# Shaping a minibinder against a universal stress protein

The target is a universal stress protein from Opitutaceae, or possibly one domain of it. Its site combines a strand edge with neighbouring helices and loops.

Target sequence: MKTILTPVDFSAISKAVVKSAAELARSLNARLILMHVVQPPVITSEYGAVMANIQEIVALSEKTAARHLELMVHKLQAAGLETSSVLLTGSPTLQIVDQAKKLDASFVVLGSHGHSALYDLLAGSTASGVLKKSPCPVVVIPPATTKKKRR

Starting minibinder, 72 residues: MSDFDFAEEIVETVKKKFKEKFDPESDKLFKFRYYKGGKVIAEAVFKAAGEDEPYLIVNFGDFYVVIRVKPN

A model of the two together, with the target as the first chain:
């Protein structure tokens, strides 16, 4: 069974990306795996005093993300998709590439804040790190516009 | 119906054509169009030769598929 891997950040843009990933999964009779990566806060030092609340912040973020993932998975399962989720902590780019390898993903589906120019999409977004290192093709969903795409 | 229905097939075709036509000594840009019922449903563009890891970009209009391919 083929696997579609879709990173999510729970934004409105991310919801549109998941809708497209679900359409792709249906077309391929593939399972859809949602993933979220919790990023720890940036710290200046690893001294214990500076880290006093970081673990608690990360744990709360993980609990919140797990709940959001569960709700999204339940909605997609109710719509008839074979869906599950993975919750990770760390660098989004590295975790997405690693999961795509581990799961033998057929596609990774990403959103972009990009524009009409494909060059700009590749040249400086968070997505560009995944595009450079992905072991499989990457589907990029541009932002919705008030106009229809080219016919 | 949806362009997603053809995405995997078109991606595999583009990868095969890239391997057949890629010339590391050429700087030509190759373009391919894919038709369904007389309509263009996807356009593929090969990134220029001479890159370490070239990109194949398949434009479906409402989404793009980006593929890293090694020439060998």
């Amino acid at each position: 069974m083929k696997t579609i891997l879709t990173p999510v950040d729970f934004s409105a843009i991310s919801k549109a990306v998941v809708k497209s990933a679900a359409e792709l999964a249906r077309s391929l009779n593939a399972r859809l795996i949602l993933m979220h990566v919790v990023q720890p806060p940036v710290i200046t030092s690893e001294y214990g005093a500076v880290m006093a609340n970081i673990q608690e912040i990360v744990a709360l973020s993980e609990k919140t993300a797990a709940r959001h993932l569960e709700l999204m998975v339940h909605k997609l399962q109710a719509a008839g998709l074979e869906t599950s989720s993975v919750l990770l902590t760390g660098s989004p780019t590295l975790q997405i590439v690693d999961q795509a390898k581990k799961l033998d993903a057929s596609f990774v589906v990403l959103g972009s804040h990009g524009h009409s120019a494909l060059y700009d999409l590749l040249a400086g977004s968070t997505a560009s790190g995944v595009l450079k290192k992905s072991p499989c093709p990457v589907v990029v969903i541009p932002p919705a516009t008030t106009k229809k795409k080219r016919r | 119906m949806s362009d997603f229905d053809f995405a995997e097939e078109i991606v595999e075709t583009v990868k095969k054509k890239f391997k057949e036509k890629f010339d590391p000594e050429s700087d030509k840009l190759f373009k391919f169009r894919y038709y369904k019922g007389g309509k263009v449903i996807a356009e593929a563009v090969f990134k220029a030769a001479g890159e370490d890891e070239p990109y194949l970009i398949v434009n479906f209009g409402d989404f793009y598929v980006v593929i890293r391919v090694k020439p060998n």

All structures and binding outcomes here are computational estimates, and none has been measured.

At the start, the binder's fourth strand pairs with target Val138 and Val140, while its first helix lies against the target helix bearing Leu24. Each design modifies the running best, initially this starting sequence. Substituted residues always belong to the binder, and the residues they touch to the target.

## p.Glu53Tyr/p.Val65Phe

Glu53 grazes Lys132, and Val65 brushes Phe107 and Pro137 through Val139. Is there room for aromatic rings?

Result: The design scores far below the start, with no reliable placement on the target. Phenylalanine may crowd the paired strands.

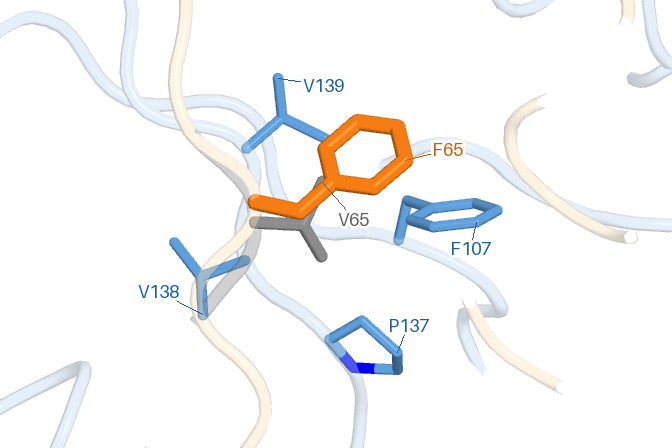
p.Val65Phe near target Phe107 and Val139, with the old side chain gray, the new one orange and target residues blue. The close-ups each come from a single predicted structure, whose polar contacts are dashed; the description keeps to bonds found in a majority of the models.

## p.Val65Leu/p.Arg68Tyr

Val65 lightly touches the target strand, while Arg68 rests on Lys132 and hydrogen-bonds to its backbone. How do leucine and tyrosine compare?

Result: They rank far worse, leaving the binding mode uncertain. Position 65 may prefer a small residue, though neither substitution is isolated.

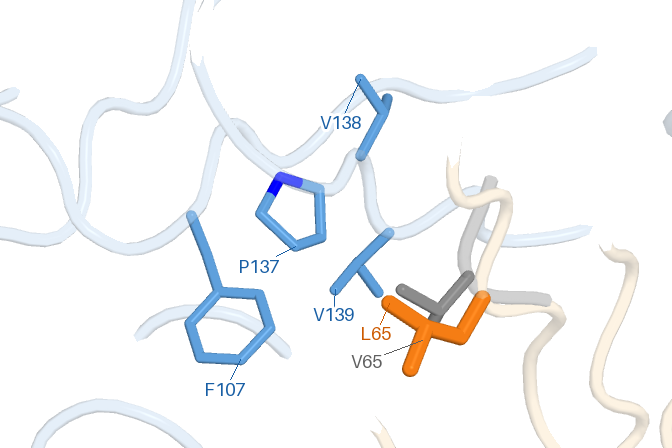
p.Val65Leu near target Phe107 and Pro137.

## p.Phe4Glu/p.Tyr55Arg/p.Ile57Leu/p.Phe63Tyr

Phe4 covers Ser20, Glu23 and Leu24, and Tyr55 skims Leu122, Leu131 and Lys132. Ile57 meets Leu118, and Phe63 meets Val139. What does added polarity do?

Result: This design scores far lower and has no dependable pose. The new charges probably suit these largely nonpolar patches poorly.

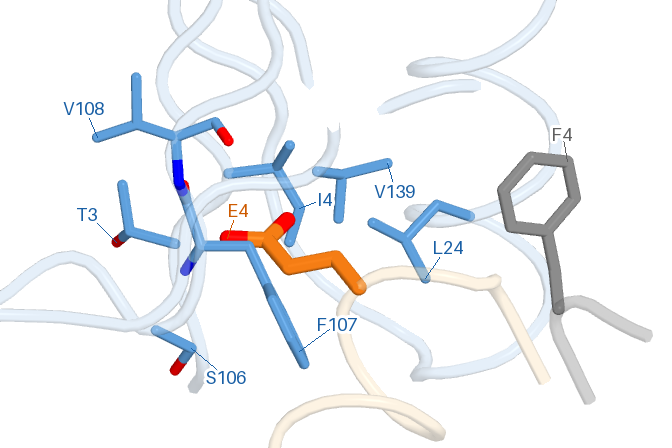
p.Phe4Glu overlaid on the earlier pose, near target Leu24 and Phe107.

## p.Asn59Val/p.Asp62Ala/p.Ile67Asn/p.Arg68Lys

Asn59 has no steady partner, Asp62 grazes Pro142, Ile67 leans on Pro137, and Arg68 holds Lys132. What follows from changing all four?

Result: The variant ranks far worse, with no convincing complex. Asparagine may be a poor match for the proline's nonpolar ring.

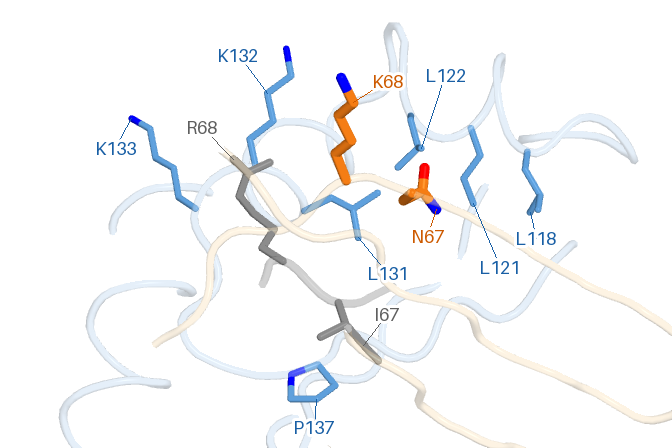
p.Ile67Asn/p.Arg68Lys overlaid on the earlier pose, near target Lys132 and Pro137.

## p.Phe4Tyr/p.Val11Leu/p.Phe63Glu/p.Arg68Asn

The old residues touch the Leu24 helix, Pro137, Val139 and Lys132, respectively. How does this more polar set fare?

Result: It scores far below the start, and its placement is unresolved. Glutamate beside nonpolar Val139 is one plausible cost.

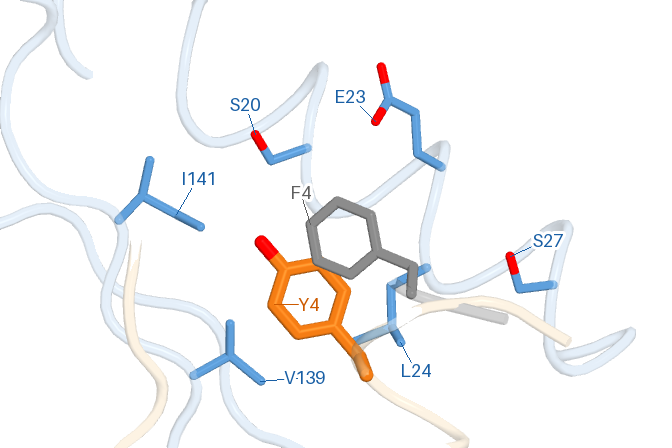
p.Phe4Tyr overlaid on the earlier pose, near target Glu23 and Leu24.

## p.Phe4Tyr/p.Glu8Gly/p.Phe63Leu/p.Val66Leu

Phe4 covers Leu24, and Phe63 touches Val139. Glu8 contacts Phe107 and forms a salt bridge with Lys2. Val66 meets Leu131 and pairs with Val138 through its backbone. Which way does this set go?

Result: It ranks far worse, without a trustworthy pose. Glycine cannot form the salt bridge and may loosen the helix.

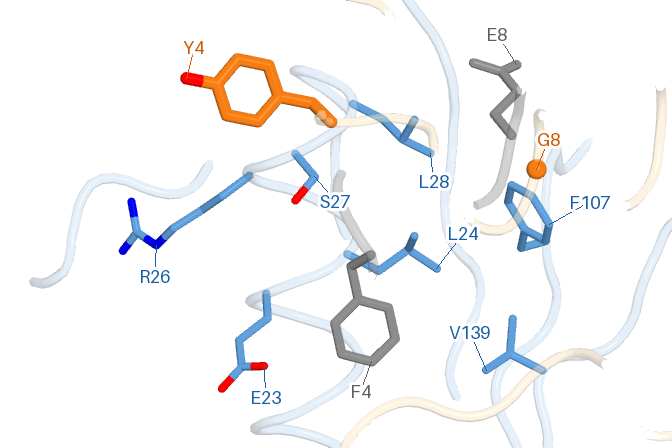
p.Phe4Tyr/p.Glu8Gly overlaid on the earlier pose, near target Leu24 and Phe107.

## p.Glu8Arg/p.Arg68Leu

Glu8 pairs with Lys2, and Arg68 with the Lys132 backbone. What happens when one charge is reversed and the other removed?

Result: The design scores far lower, with no clear docking position. Arg8 would face a like charge in target Lys2, suggesting repulsion.

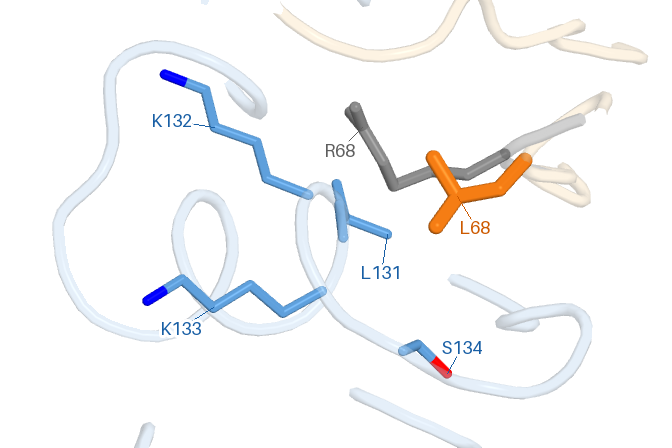
p.Arg68Leu near target Leu131 and Lys132.

## p.Glu53Leu/p.Arg68Pro

Glu53 just reaches Lys132, which Arg68 also contacts. How do two nonpolar replacements fare?

Result: The design ranks better and becomes the running best. Leu53 brushes Leu122 and Lys132, while Pro68 leaves Lys132 to settle against Cys136 and Pro137. Nonpolar contact may outweigh the lost hydrogen bond, but credit belongs to the pair.

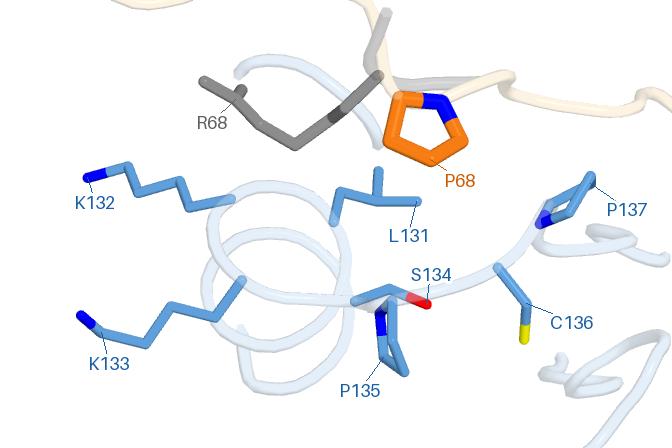
p.Arg68Pro near target Lys132, Cys136 and Pro137.

## p.Phe4His/p.Glu8Tyr/p.Val11Trp/p.Leu53Trp

Phe4 covers Leu24, and Glu8 now touches Leu28 as well as Lys2. Val11 grazes Pro137, and Leu53 grazes Leu122 and Lys132. Do new rings fit?

Result: They score far below the running best and yield no reliable pose. Crowding and loss of the salt bridge could both contribute.

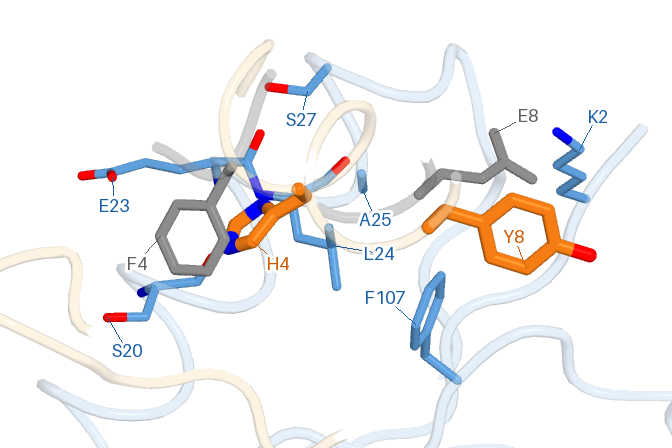
p.Phe4His/p.Glu8Tyr overlaid on the earlier pose, near target Lys2 and Leu24.

## p.Asp5Tyr/p.Lys15Pro/p.Phe63Leu/p.Val66Ile

Asp5 hydrogen-bonds to Ser27, Lys15 skims Pro137, Phe63 meets Val139, and Val66 meets Leu131 and Val138. What does this combination bring?

Result: It ranks far worse, with an uncertain complex. Proline lacks a backbone hydrogen-bond donor and may disrupt the binder's helix.

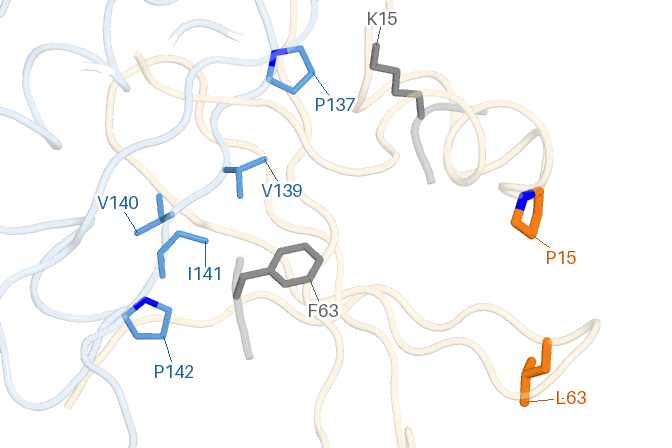
p.Lys15Pro/p.Phe63Leu overlaid on the earlier pose, near target Pro137 and Val139.

## p.Leu53Ile/p.Phe63Ile

Leu53 brushes Leu122 and Lys132, and Phe63 rests on Val139. Can isoleucine serve at both?

Result: The variant scores far lower and finds no dependable placement. Both positions remain hydrophobic, and the contacts offer no explanation.

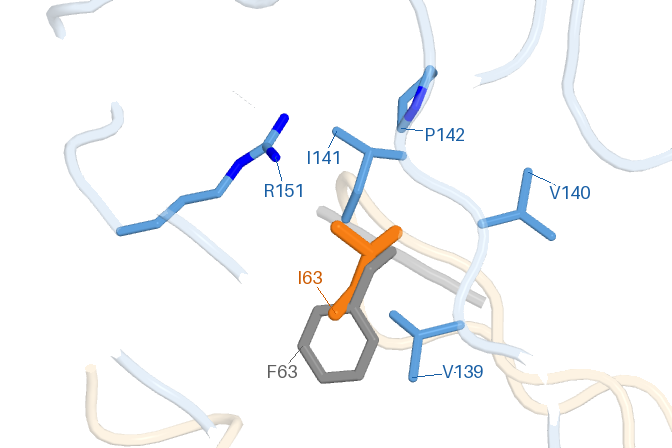
p.Phe63Ile near target Val139 and Ile141.

## p.Asp5Asn/p.Asp62Leu/p.Phe63Asn/p.Tyr64Asp

Asp5 bonds to Ser27, Asp62 grazes Pro142, and Phe63 touches Val139. Tyr64 contacts Ala117 and pairs with the Val140 backbone. What does remodelling this turn do?

Result: The design ranks far worse, with no credible pose. Asparagine and aspartate are poor strand formers and may unsettle the pairing.

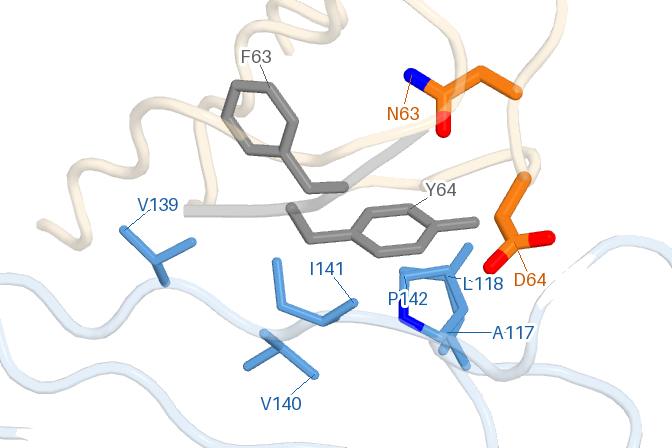
p.Phe63Asn/p.Tyr64Asp overlaid on the earlier pose, near target Ala117 and Val140.

## p.Phe63Val/p.Tyr64Lys

Phe63 lies on Val139, and Tyr64 on Ala117 while bonding to Val140. How much do their rings matter?

Result: The design scores about level with the running best, which stays. Val63 shifts to Ile141, and Lys64 loses Ala117 but keeps the backbone bond. Binder Val11 gains Phe107 and binder Val65 gains Val139, perhaps compensating for the rings.

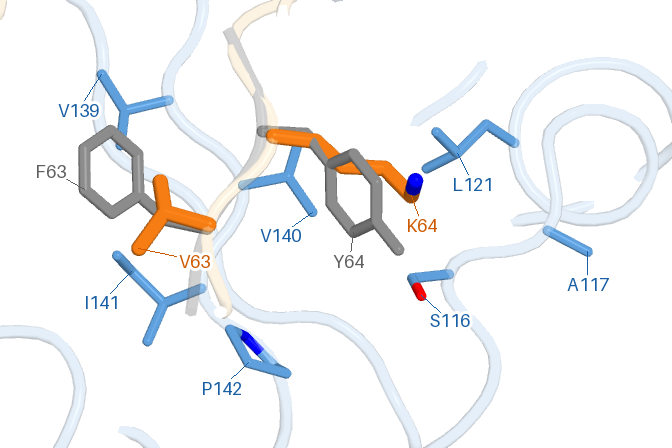
p.Phe63Val/p.Tyr64Lys near target Ala117, Val140 and Ile141.

## p.Phe4Thr/p.Asp62Phe

Phe4 spans Ser20, Glu23 and Leu24, while Asp62 hardly reaches Pro142. What if one position loses a ring and the other gains one?

Result: The pair ranks far worse, its placement unclear. Threonine is probably too small to cover the same surface, though the altered turn could also matter.

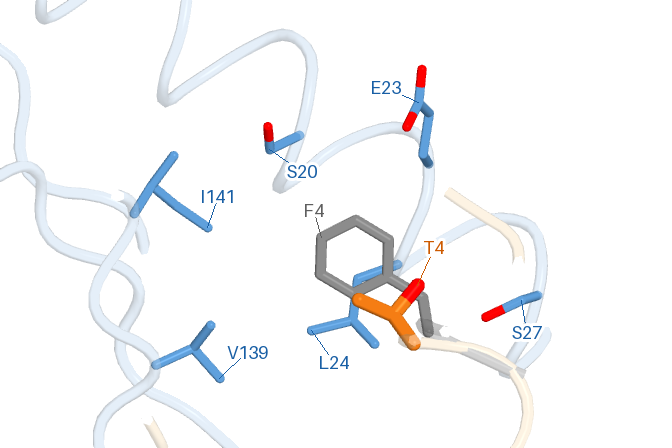
p.Phe4Thr near target Ser20, Glu23 and Leu24.

## p.Lys15Arg/p.Tyr55Ala/p.Phe63Trp/p.Tyr64Trp

Lys15 skims Pro137, Tyr55 now rests on Leu131, Phe63 meets Val139, and Tyr64 meets Ala117 and Val140. How does redistributing bulk work out?

Result: It scores below the running best. Arg15 and both tryptophans keep those contacts, with Trp64 also packing against Val140, but Ala55 has no steady partner. The larger rings may not repay leaving position 55 so small.

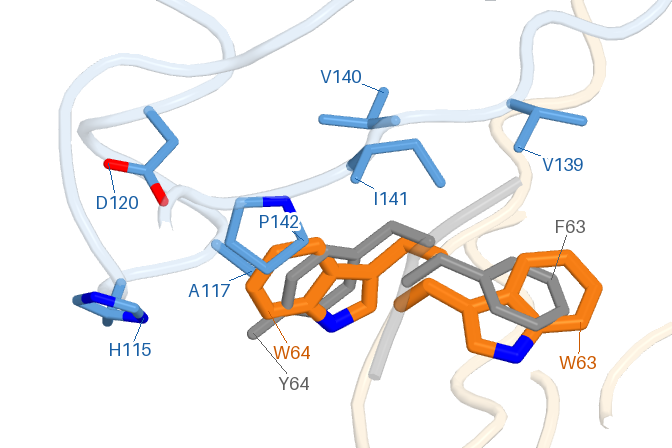
p.Phe63Trp/p.Tyr64Trp near target Ala117, Val139 and Val140.

## p.Val11Ile/p.Leu53Phe/p.Tyr64Val/p.Val66Leu

Val11 grazes Pro137, and Leu53 grazes Leu122 and Lys132. Tyr64 and Val66 pair with the target strand while touching Ala117 and Leu131, respectively. Are these hydrophobic shapes interchangeable?

Result: The design ranks far worse, with no settled pose. Position 66 may be a tight fit, although it never changes alone.

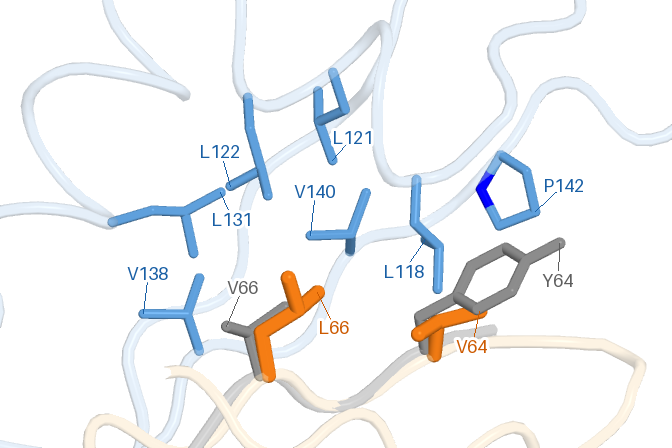
p.Tyr64Val/p.Val66Leu near target Leu131, Val138 and Val140.

## p.Tyr55His/p.Phe63Ile

Tyr55 contacts Leu131, and Phe63 contacts Val139. How do smaller side chains compare?

Result: They score far lower, without a reliable complex. Both designs containing Ile63 fare badly, yet Val63 is tolerated alongside Lys64, so the cause is unclear.

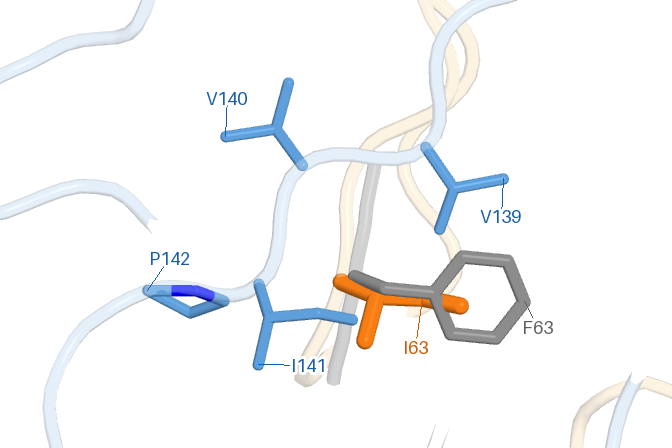
p.Phe63Ile near target Val139 and Pro142.

## p.Asp5Lys/p.Glu12Lys/p.Ala49Ile/p.Tyr55Leu

Asp5 bonds to Ser27 and Tyr55 touches Leu131, while Glu12 and Ala49 have no steady partners. What comes of two charge reversals and two aliphatic replacements?

Result: This design ranks better, and all four substitutions enter the running best. Ile49 packs against Leu118 and Leu122, and Leu55 brushes Leu118. Lys5 only grazes Ser27 and Leu28, and Lys12 has no steady contact. Binder Glu8 loses Leu28, and binder Phe63 loses Val139. New cover for the target's leucines plausibly explains the gain, though no design isolates it.

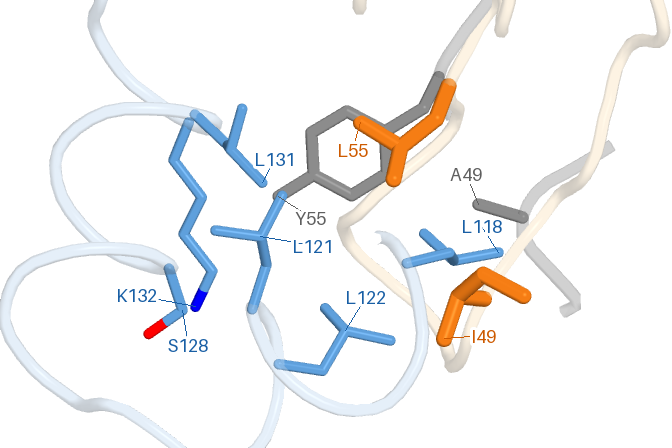
p.Ala49Ile/p.Tyr55Leu near target Leu118, Leu122 and Leu131.

## p.Val11Ile/p.Lys16Glu

Val11 rests on Pro137, while Lys16 has no steady partner. What do an extra carbon and a reversed charge change?

Result: The design scores below the running best. Ile11 trades Pro137 for Phe107, binder Glu8 regains Leu28, and Glu16 makes no steady contact. These shifts do not clearly explain the decline.

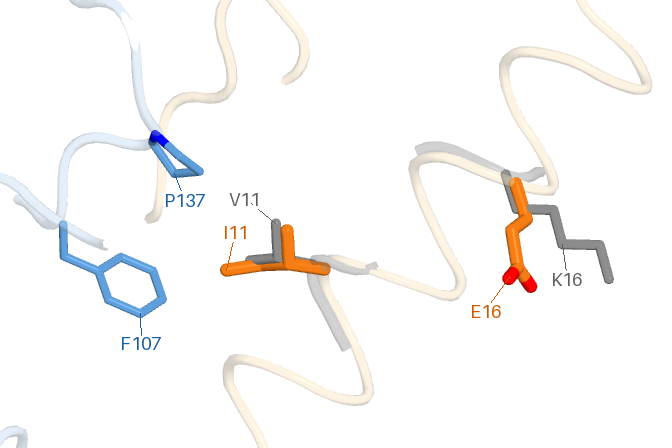
p.Val11Ile/p.Lys16Glu with target Phe107 and Pro137.

## The final design

The overall best carries p.Asp5Lys/p.Glu12Lys/p.Ala49Ile/p.Glu53Leu/p.Tyr55Leu/p.Arg68Pro. It ranks far better than the start, with a confidently predicted interface.

Final sequence: MSDFKFAEEIVKTVKKKFKEKFDPESDKLFKFRYYKGGKVIAEAVFKAIGEDLPLLIVNFGDFYVVIPVKPN

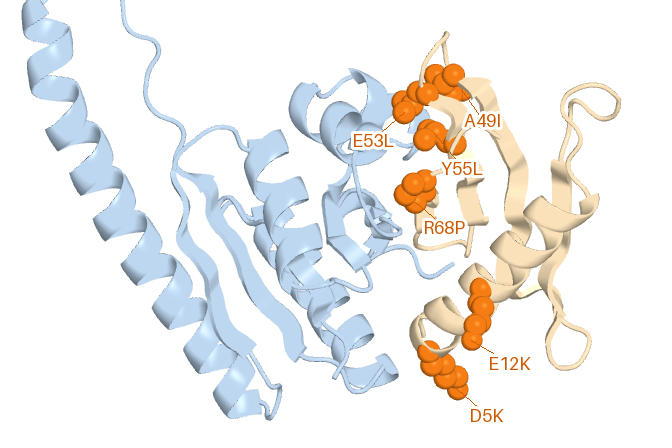
The final complex, with the target pale blue, the binder pale orange and side chains that differ from the start as orange spheres.

## What does this target want?

The predictions favor a binder strand whose positions 64 and 66 pair with target Val140 and Val138. Compact valines at binder 65 and 66 meet Phe107 and Leu131, while position 64 allows some variety.

They also favor aliphatic cover for target Leu118 and Leu122, supplied by binder Ile49, Leu53 and Ile57, and a proline at binder 68 against Cys136 and Pro137. On the binder's helix, the preferred arrangement keeps Phe4 over target Leu24 and Ile141, acidic Glu8 opposite Lys2, and small Val11 on Pro137.

The predictions argue against replacing Phe4, removing the charge at binder 8, enlarging binder 65 or 66, or putting proline or glycine in the helix. Because substitutions always come in groups, these preferences remain inferences from combinations.